# Substitutions in a nanobody against E. coli 7-methyl-GTP pyrophosphatase

The target, 7-methyl-GTP pyrophosphatase from Escherichia coli: MPKLILASTSPWRRALLEKLQISFECAAPEVDETPRSDESPRQLVLRLAQEKAQSLASRYPDHLIIGSDQVCVLDGEITGKPLTEENARLQLRKASGNIVTFYTGLALFNSANGHLQTEVEPFDVHFRHLSEAEIDNYVRKEHPLHCAGSFKSEGFGITLFERLEGRDPNTLVGLPLIALCQMLRREGKNPLMG

The starting nanobody: EVQLLESGGGEVQPGGSLRLSCAASGFTISDYDISWYRQAPGKQREWVSIIFSFGLPLYAESVKGRFTISRDNAKNTLYLQMSSLRAEDTAVYYCARQETIDGTTIISPEYAYWGQGTLVTVKP

A model of the two together, with the target as the first chain:
């Protein structure tokens, strides 16, 4: 059976994939992640997921290669990591009382035969209305400076939400696991059978 | 009834250009993800390019920068503009409607509705 490679150096995606209890390796993809001027958020993550998986194909023949990419969209704009406490507060003010949508692209590429599966999975985070004191205290307690949208859904971020809406909570963290399991079964790599 | 009819193949010199067409009937091409594949003599059918229903094109690495996929929704027709053609581009070219299952676009020969193909020969 083909071996499994995750085309990512993200510790979050590695931890998510470990939930499937199958052996895999991680490798850094070589991809130009520059958005194209006419790409929507969905188009961007679908392309980058596919390109990340295919970037490793020559190094890893006879592998199933997982590519993924995610963007956070707030007020119709792709929103990155805040990197500072002030930017984190600004992002949370924009999110307050709003819906923040994450688009996660997923690709599974079989380097033995060139078969590809792709999809984009949205996940909506419904924020409650937040006071300035709540925003200040959340940033201080969680330190979400390297999280797009300035929150961690698996951590203290649950205190910020009105509700979560999506197929798979792992998608919000960074890897659509339900969708990935479906792709793996089509390639004969069922986690329950291995 | 789903039908795909390719045309525009022929002989061409290295470095030349050709435009392939794929006329679709029985469905609306803008509702589906539509691919070009090719099959060289003695080789397996390989994916060349796709245009997703929402308009994003993707290309196999071997054809990036030389081939352009497009469609004309009013004519229900898919196109492949090929330029800088090489001997290794010699193949029968097929258009294919890809299946989407549970939100996943599956780009492989087993999950496609096929046309009859059109032969492209790039002279040595």
């Amino acid at each position: 059976m083909p071996k499994l490679i995750l085309a990512s150096t993200s510790p979050w995606r590695r931890a998510l994939l470990e939930k499937l209890q199958i052996s895999f390796e991680c490798a850094a993809p070589e991809v130009d992640e520059t958005p194209r001027s006419d790409e929507s958020p969905r188009q961007l993550v679908l392309r980058l997921a596919q390109e990340k998986a295919q970037s490793l194909a020559s190094r890893y023949p006879d592998h199933l290669i997982i590519g993924s990419d995610q963007v956070c969209v707030l007020d119709g704009e792709i929103t990155g990591k805040p990197l500072t406490e002030e930017n984190a507060r600004l992002q949370l003010r924009k999110a307050s009382g709003n819906i923040v949508t994450f688009y996660t692209g997923l690709a599974l590429f079989n380097s033995a035969n060139g078969h590809l599966q792709t999809e984009v999975e949205p996940f909506d985070v419904h924020f409650r209305h937040l006071s300035e004191a709540e925003i200040d205290n959340y940033v201080r307690k969680e330190h979400p400076l390297h999280c797009a949208g300035s929150f961690k859904s698996e951590g203290f971020g649950i205190t910020l939400f009105e509700r979560l809406e999506g197929r798979d909570p792992n998608t919000l963290v960074g890897l659509p696991l339900i969708a990935l399991c479906q792709m793996l079964r089509r390639e004969g790599k069922n986690p329950l059978m291995g | 009834e789903v039908q795909l009819l390719e045309s525009g193949g022929g002989e061409v010199q290295p470095g030349g250009s050709l435009r392939l067409s794929c006329a679709a009937s029985g469905f609306t091409i803008s509702d589906y993800d539509i691919s070009w594949y090719r099959q060289a003599p003695g080789k397996q059918r390989e994916w060349v390019s796709i245009i997703f229903s929402f308009g994003l094109p993707l290309y196999a690495e071997s054809v990036k920068g030389r081939f352009t996929i497009s469609r004309d929704n009013a004519k229900n027709t898919l196109y492949l503009q090929m330029s800088s053609l090489r001997a290794e581009d010699t193949a029968v070219y097929y258009c294919a409607r890809q299946e989407t299952i549970d939100g996943t676009t599956i780009i492989s020969p087993e999950y496609a509705y096929w046309g009859q193909g059109t032969l492209v020969t790039v002279k040595p």

The target site comprises a helical stretch from R42 to Q54, a strand from H115 to E119, the loop residue R167, and the helical residues Q182, M183 and R186. Numbering is sequential along each chain and follows no antibody scheme.

All structures and outcomes here come from computation, not measurement. Each trial modifies the reference, the best design so far, and is compared with it.

## 1. Position 102

Problem: Binder D102, in CDR3, grazes target E119, R167, Q182 and R186. How does D to Q at position 102 fare?

Solution: The variant is inferior by the score, so D102 stays. Q102 forms a hydrogen bond to target Q182, but an added bond need not bring a net gain, and the contacts leave the decline unexplained.

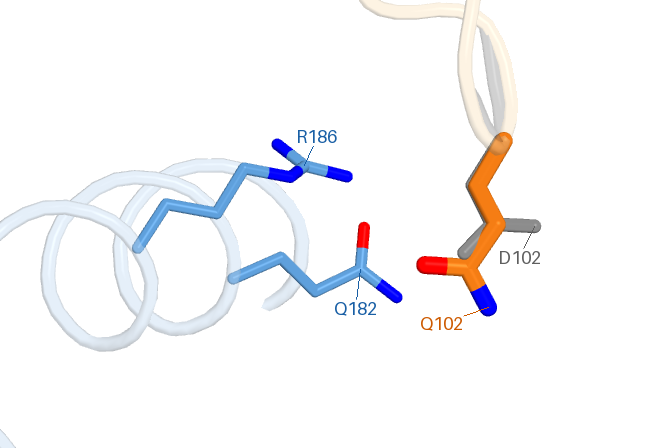
D to Q at position 102, with the old side chain gray, the new one orange, and target Q182 and R186 blue. In every panel, a dashed line is a polar contact in that particular model; the text follows the consensus of the predictions, so the two can differ.

## 2. Position 102

Problem: What does D to G at position 102 do, given the aspartate's light contacts with those same target residues?

Solution: The designs are level by the score, and the reference stands. G102 brushes target E119 and R167, while binder E61 gains a hydrogen bond to target Q54. The acidic side chain appears dispensable.

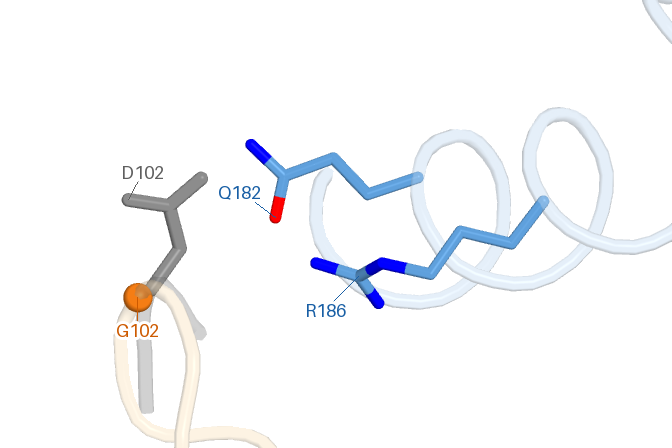
D to G at position 102, beside target Q182 and R186.

## 3. Positions 56, 57 and 102

Problem: In CDR2, binder L56 rests against target Q43 and L46, while P57 makes no lasting contact. D102 still skims the site. What follows from L to A at position 56, P to K at position 57 and D to G at position 102?

Solution: This combination is superior by the score and becomes the reference. A56 packs against target Q43 alone, K57 stays free of the target, and G102 remains peripheral. Binder F54 gains packing with target R42 but loses its backbone hydrogen bond to Q43. Since G102 alone is neutral, the CDR2 substitutions probably contribute, perhaps by letting the loop settle differently, but neither can be singled out.

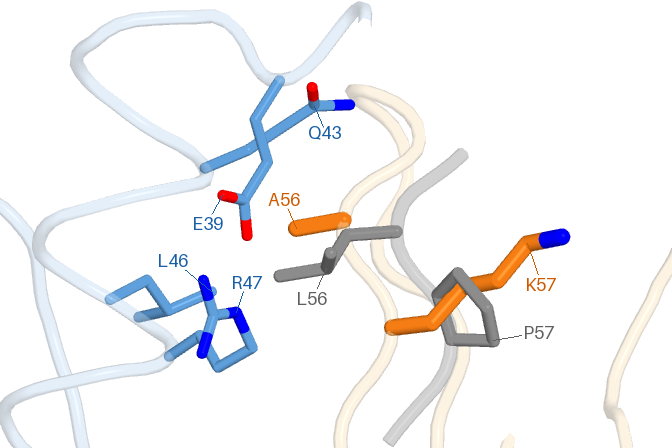
L to A at position 56 and P to K at position 57, with target E39, Q43, L46 and R47.

## 4. Positions 53, 56 and 57

Problem: Binder A56 meets target Q43, while its CDR2 neighbours S53 and K57 have no consistent target partner. What comes of S to D at position 53, A to L at position 56 and K to T at position 57?

Solution: The result is inferior by the score and is discarded. L56 reaches target Q43, L46 and R47, binder I106 meets target Q117, and binder F54 trades its R42 packing for the Q43 bond. However, binder L58 leaves target R47, and binder K64 loses its salt bridge to target E51. These losses may outweigh the gains, though no single substitution can be blamed.

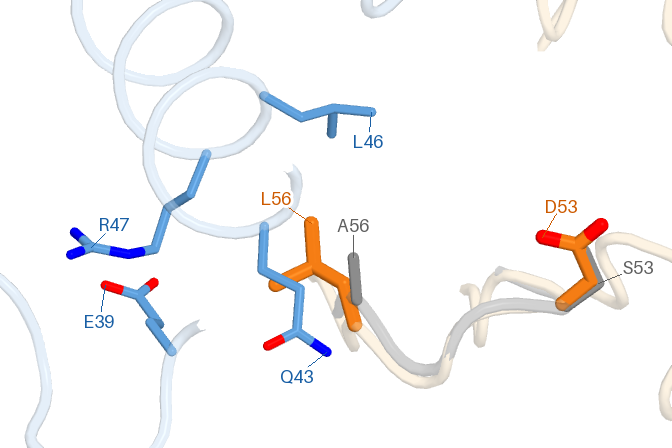
A to L at position 56 and S to D at position 53, with target E39, Q43, L46 and R47.

## 5. Position 103

Problem: Binder G103, in CDR3, lightly contacts target T118 and E119. What is the effect of G to H at position 103?

Solution: The score is essentially unchanged, and G103 stays. H103 additionally grazes target R167. Binder I106 gains packing with target Q117, while binder I101 loses its backbone hydrogen bond to target R186, changes that may cancel.

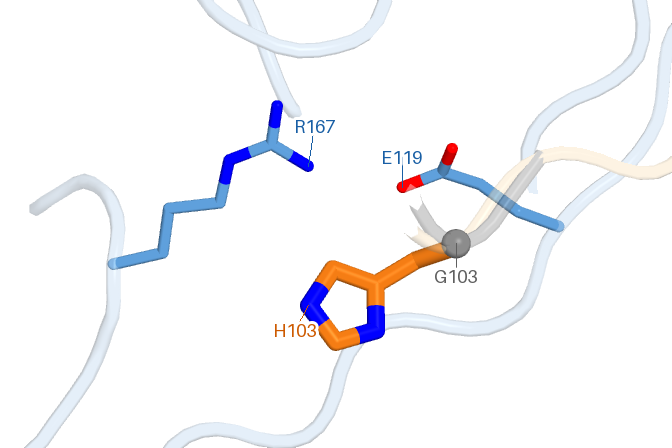
G to H at position 103, near target E119 and R167.

## 6. Position 104

Problem: Binder T104, in CDR3, sits against target Q117 and M183 and hydrogen-bonds to E119. How does T to K at position 104 compare?

Solution: It is far inferior by the score, so T104 remains. The binder can no longer be placed reliably, leaving its contacts unknown. Threonine offers a methyl for packing and a hydroxyl for bonding in little space. Long, charged lysine probably cannot fit there, even beside an acidic residue.

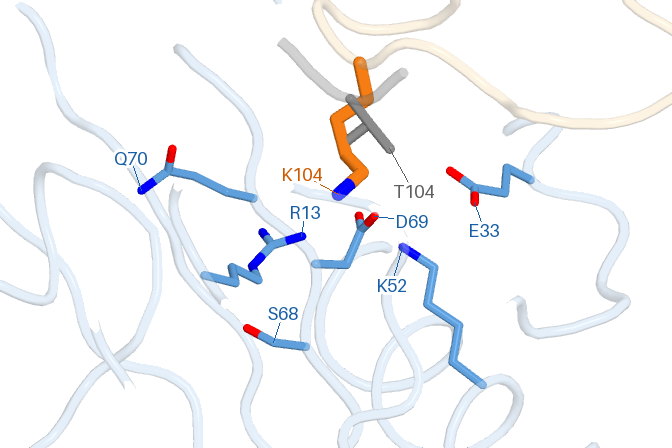
T to K at position 104, with the old binder overlaid on the new pose and target R13, E33, K52, S68, D69 and Q70 drawn.

## 7. Position 53

Problem: Binder S53 has no persistent contact with the target. What happens with S to D at position 53 alone?

Solution: Superior by the score, this design becomes the reference. D53 has no target partner either, but neighbouring F54 regains its backbone hydrogen bond to target Q43. An indirect effect on CDR2 shape is plausible. The decline in trial 4 therefore probably involves L56, T57 or their interplay with D53.

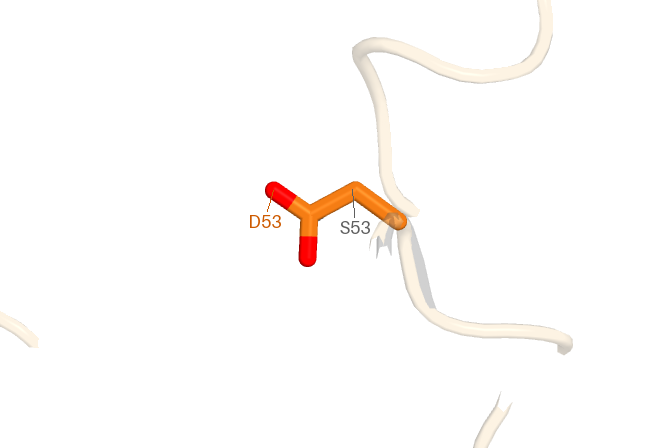
S to D at position 53, with no target residue near enough to draw.

## 8. Position 110

Problem: Binder E110, in CDR3, just reaches target H115. Where does E to T at position 110 rank?

Solution: It is comparable by the score and is not carried forward. T110 gives up the glancing contact, which suggests that the contact contributes little.

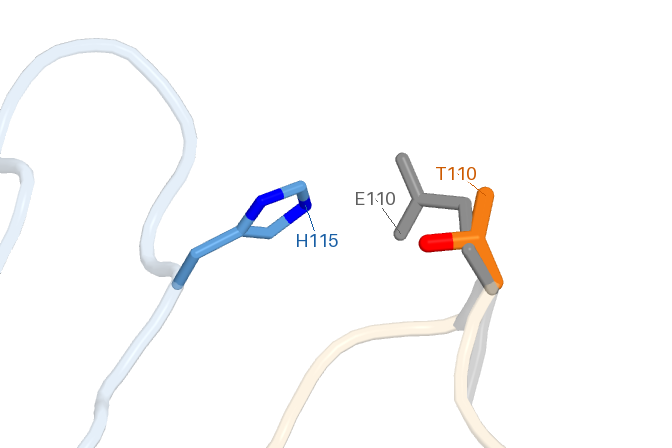
E to T at position 110, with target H115.

## 9. Position 109

Problem: Binder P109, in CDR3, lies against target H115. What does P to S at position 109 bring?

Solution: Serine is inferior by the score, and proline stays. S109 loses hold of H115. Binder I106 picks up that histidine, binder K64 packs against target E51, and the backbone bond to target Q43 passes from binder F54 to G55. These shifts apparently cannot replace the proline ring, which offers a nonpolar surface and restrains the loop.

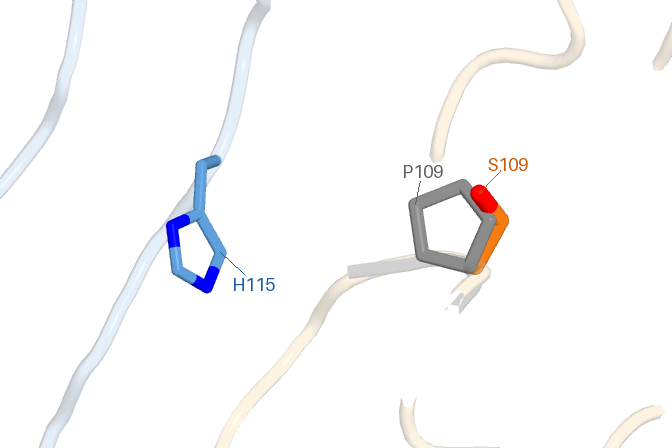
P to S at position 109, with target H115.

## 10. Positions 32, 34 and 111

Problem: Binder Y32 and I34 in CDR1 and Y111 in CDR3 all lack stable target contacts. What results from Y to N at position 32, I to M at position 34 and Y to H at position 111?

Solution: Together they are inferior by the score, and none is kept. The new residues do not engage the target either, yet binder F54 loses its bond to target Q43 and binder T104 its packing with target Q117. One or more of the original residues may support the binding loops.

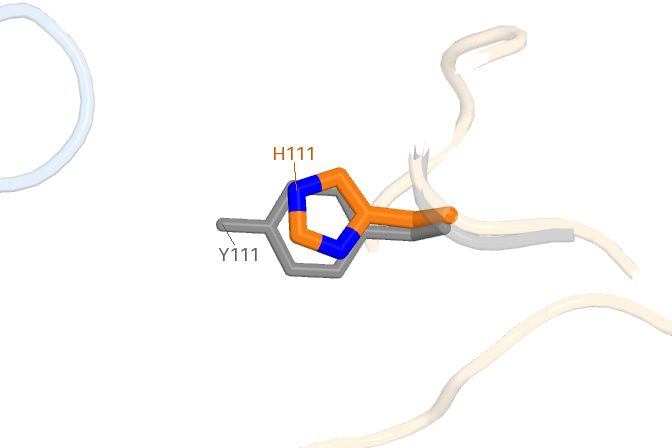
Y to H at position 111, with no target residue in drawing range.

## 11. Position 59

Problem: The backbone of binder Y59, in CDR2, hydrogen-bonds to target Q50. How does Y to Q at position 59 perform?

Solution: The two are about equal by the score, so Y59 remains. Q59 keeps the bond, as expected of a backbone interaction. Binder F54 loses its bond to target Q43 at no evident cost.

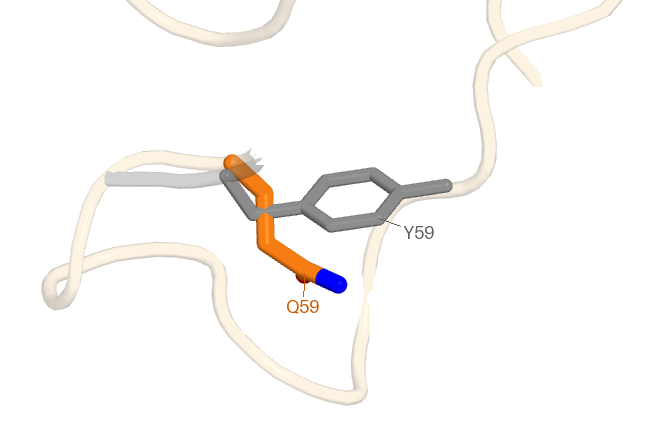
Y to Q at position 59, with no target residue drawn.

## 12. Positions 58, 103 and 106

Problem: Binder L58 in CDR2 nestles against target L46, R47 and Q50. In CDR3, G103 skims target T118 and E119, and I106 leans on target R186. What follows from L to V at position 58, G to Y at position 103 and I to Q at position 106?

Solution: The variant is far inferior by the score and is dropped. No dependable binding arrangement emerges. Shorter valine or polar glutamine could weaken packing, and tyrosine could crowd the strand, although histidine is tolerated at position 103. Their effects cannot be separated.

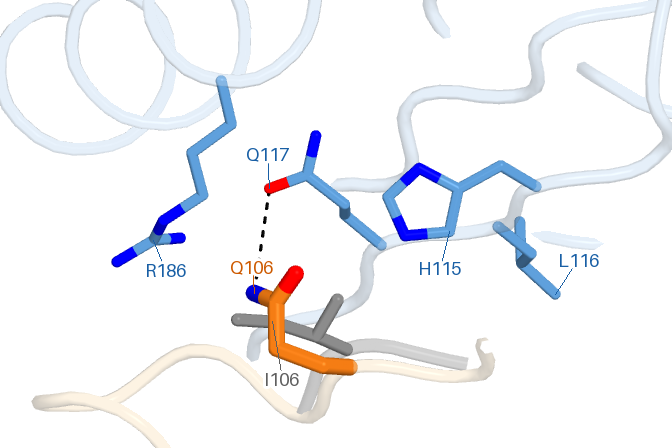
I to Q at position 106, with target H115, L116, Q117 and R186.

## 13. Position 29

Problem: Binder I29, in CDR1, has no regular target partner. What does I to F at position 29 do?

Solution: Phenylalanine is superior by the score and joins the reference. F29 also stays off the target, so the contacts do not explain the gain. Its ring might improve packing within the nanobody.

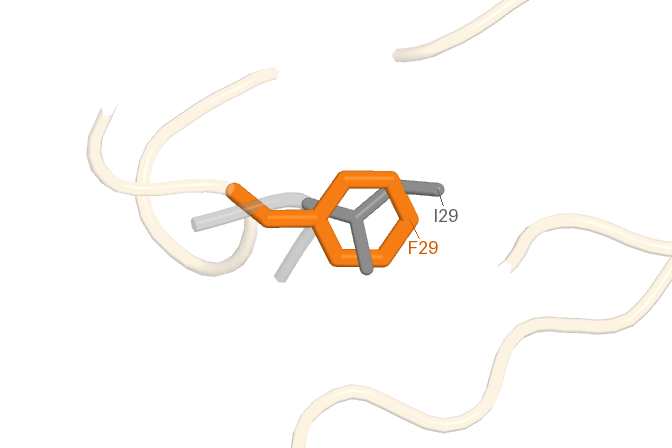
I to F at position 29, with no target residue close enough to show.

## 14. Position 110

Problem: Binder E110 makes only glancing contact with target H115. How does E to H at position 110 fare?

Solution: By the score it is inferior, and E110 stays. H110 still grazes H115. Binder I101 gains packing with target R186, but binder framework residue W47 loses its packing with target L116. Because threonine is tolerated here, that disturbance is a likelier cause than the missing negative charge.

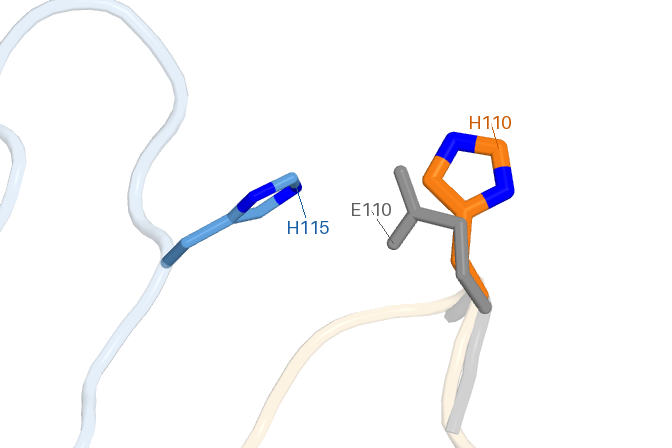
E to H at position 110, with target H115.

## The resulting design and what the target wants

The best design comes from trial 13. It carries F29, D53, A56, K57 and G102, is far superior to the start by the score, and has a confidently predicted interface.

Its sequence: EVQLLESGGGEVQPGGSLRLSCAASGFTFSDYDISWYRQAPGKQREWVSIIFDFGAKLYAESVKGRFTISRDNAKNTLYLQMSSLRAEDTAVYYCARQETIGGTTIISPEYAYWGQGTLVTVKP

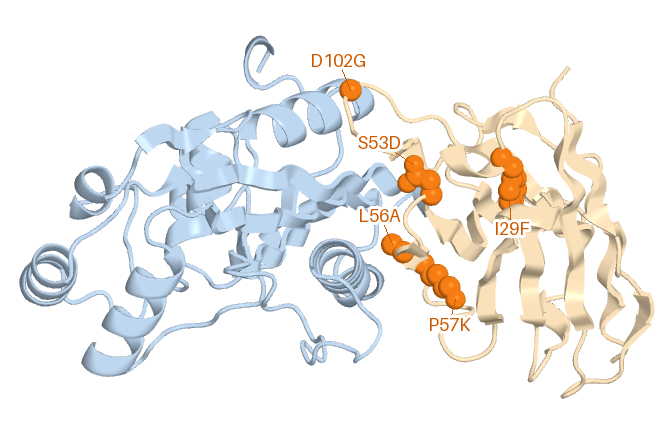
The whole final complex, with the target pale blue, the binder pale orange and side chains that differ from the start as orange spheres.

Along the target's R42 to Q54 helix, the predictions favor nonpolar packing from binder F52, F54, A56 and L58. Polar contacts complete this patch: binder K64 pairs with target E51, binder E61 bonds to target Q54, and the backbone of binder Y59 bonds to target Q50 and Q54.

At the strand, they favor backbone pairing of binder T105 and I107 with target T118 and L116, with binder W47 also covering L116. The clearest side-chain preferences are compact threonine at position 104 and proline at position 109. Binder I106 supplies nonpolar packing against target R186.

Away from direct contact, the predictions favor F29 and D53, and keeping Y32, I34 and Y111 as a group. They tolerate Q59, G102, H103 and T110 individually. They disfavor Q102, S109 and H110, and most strongly K104 and the combination of V58, Y103 and Q106.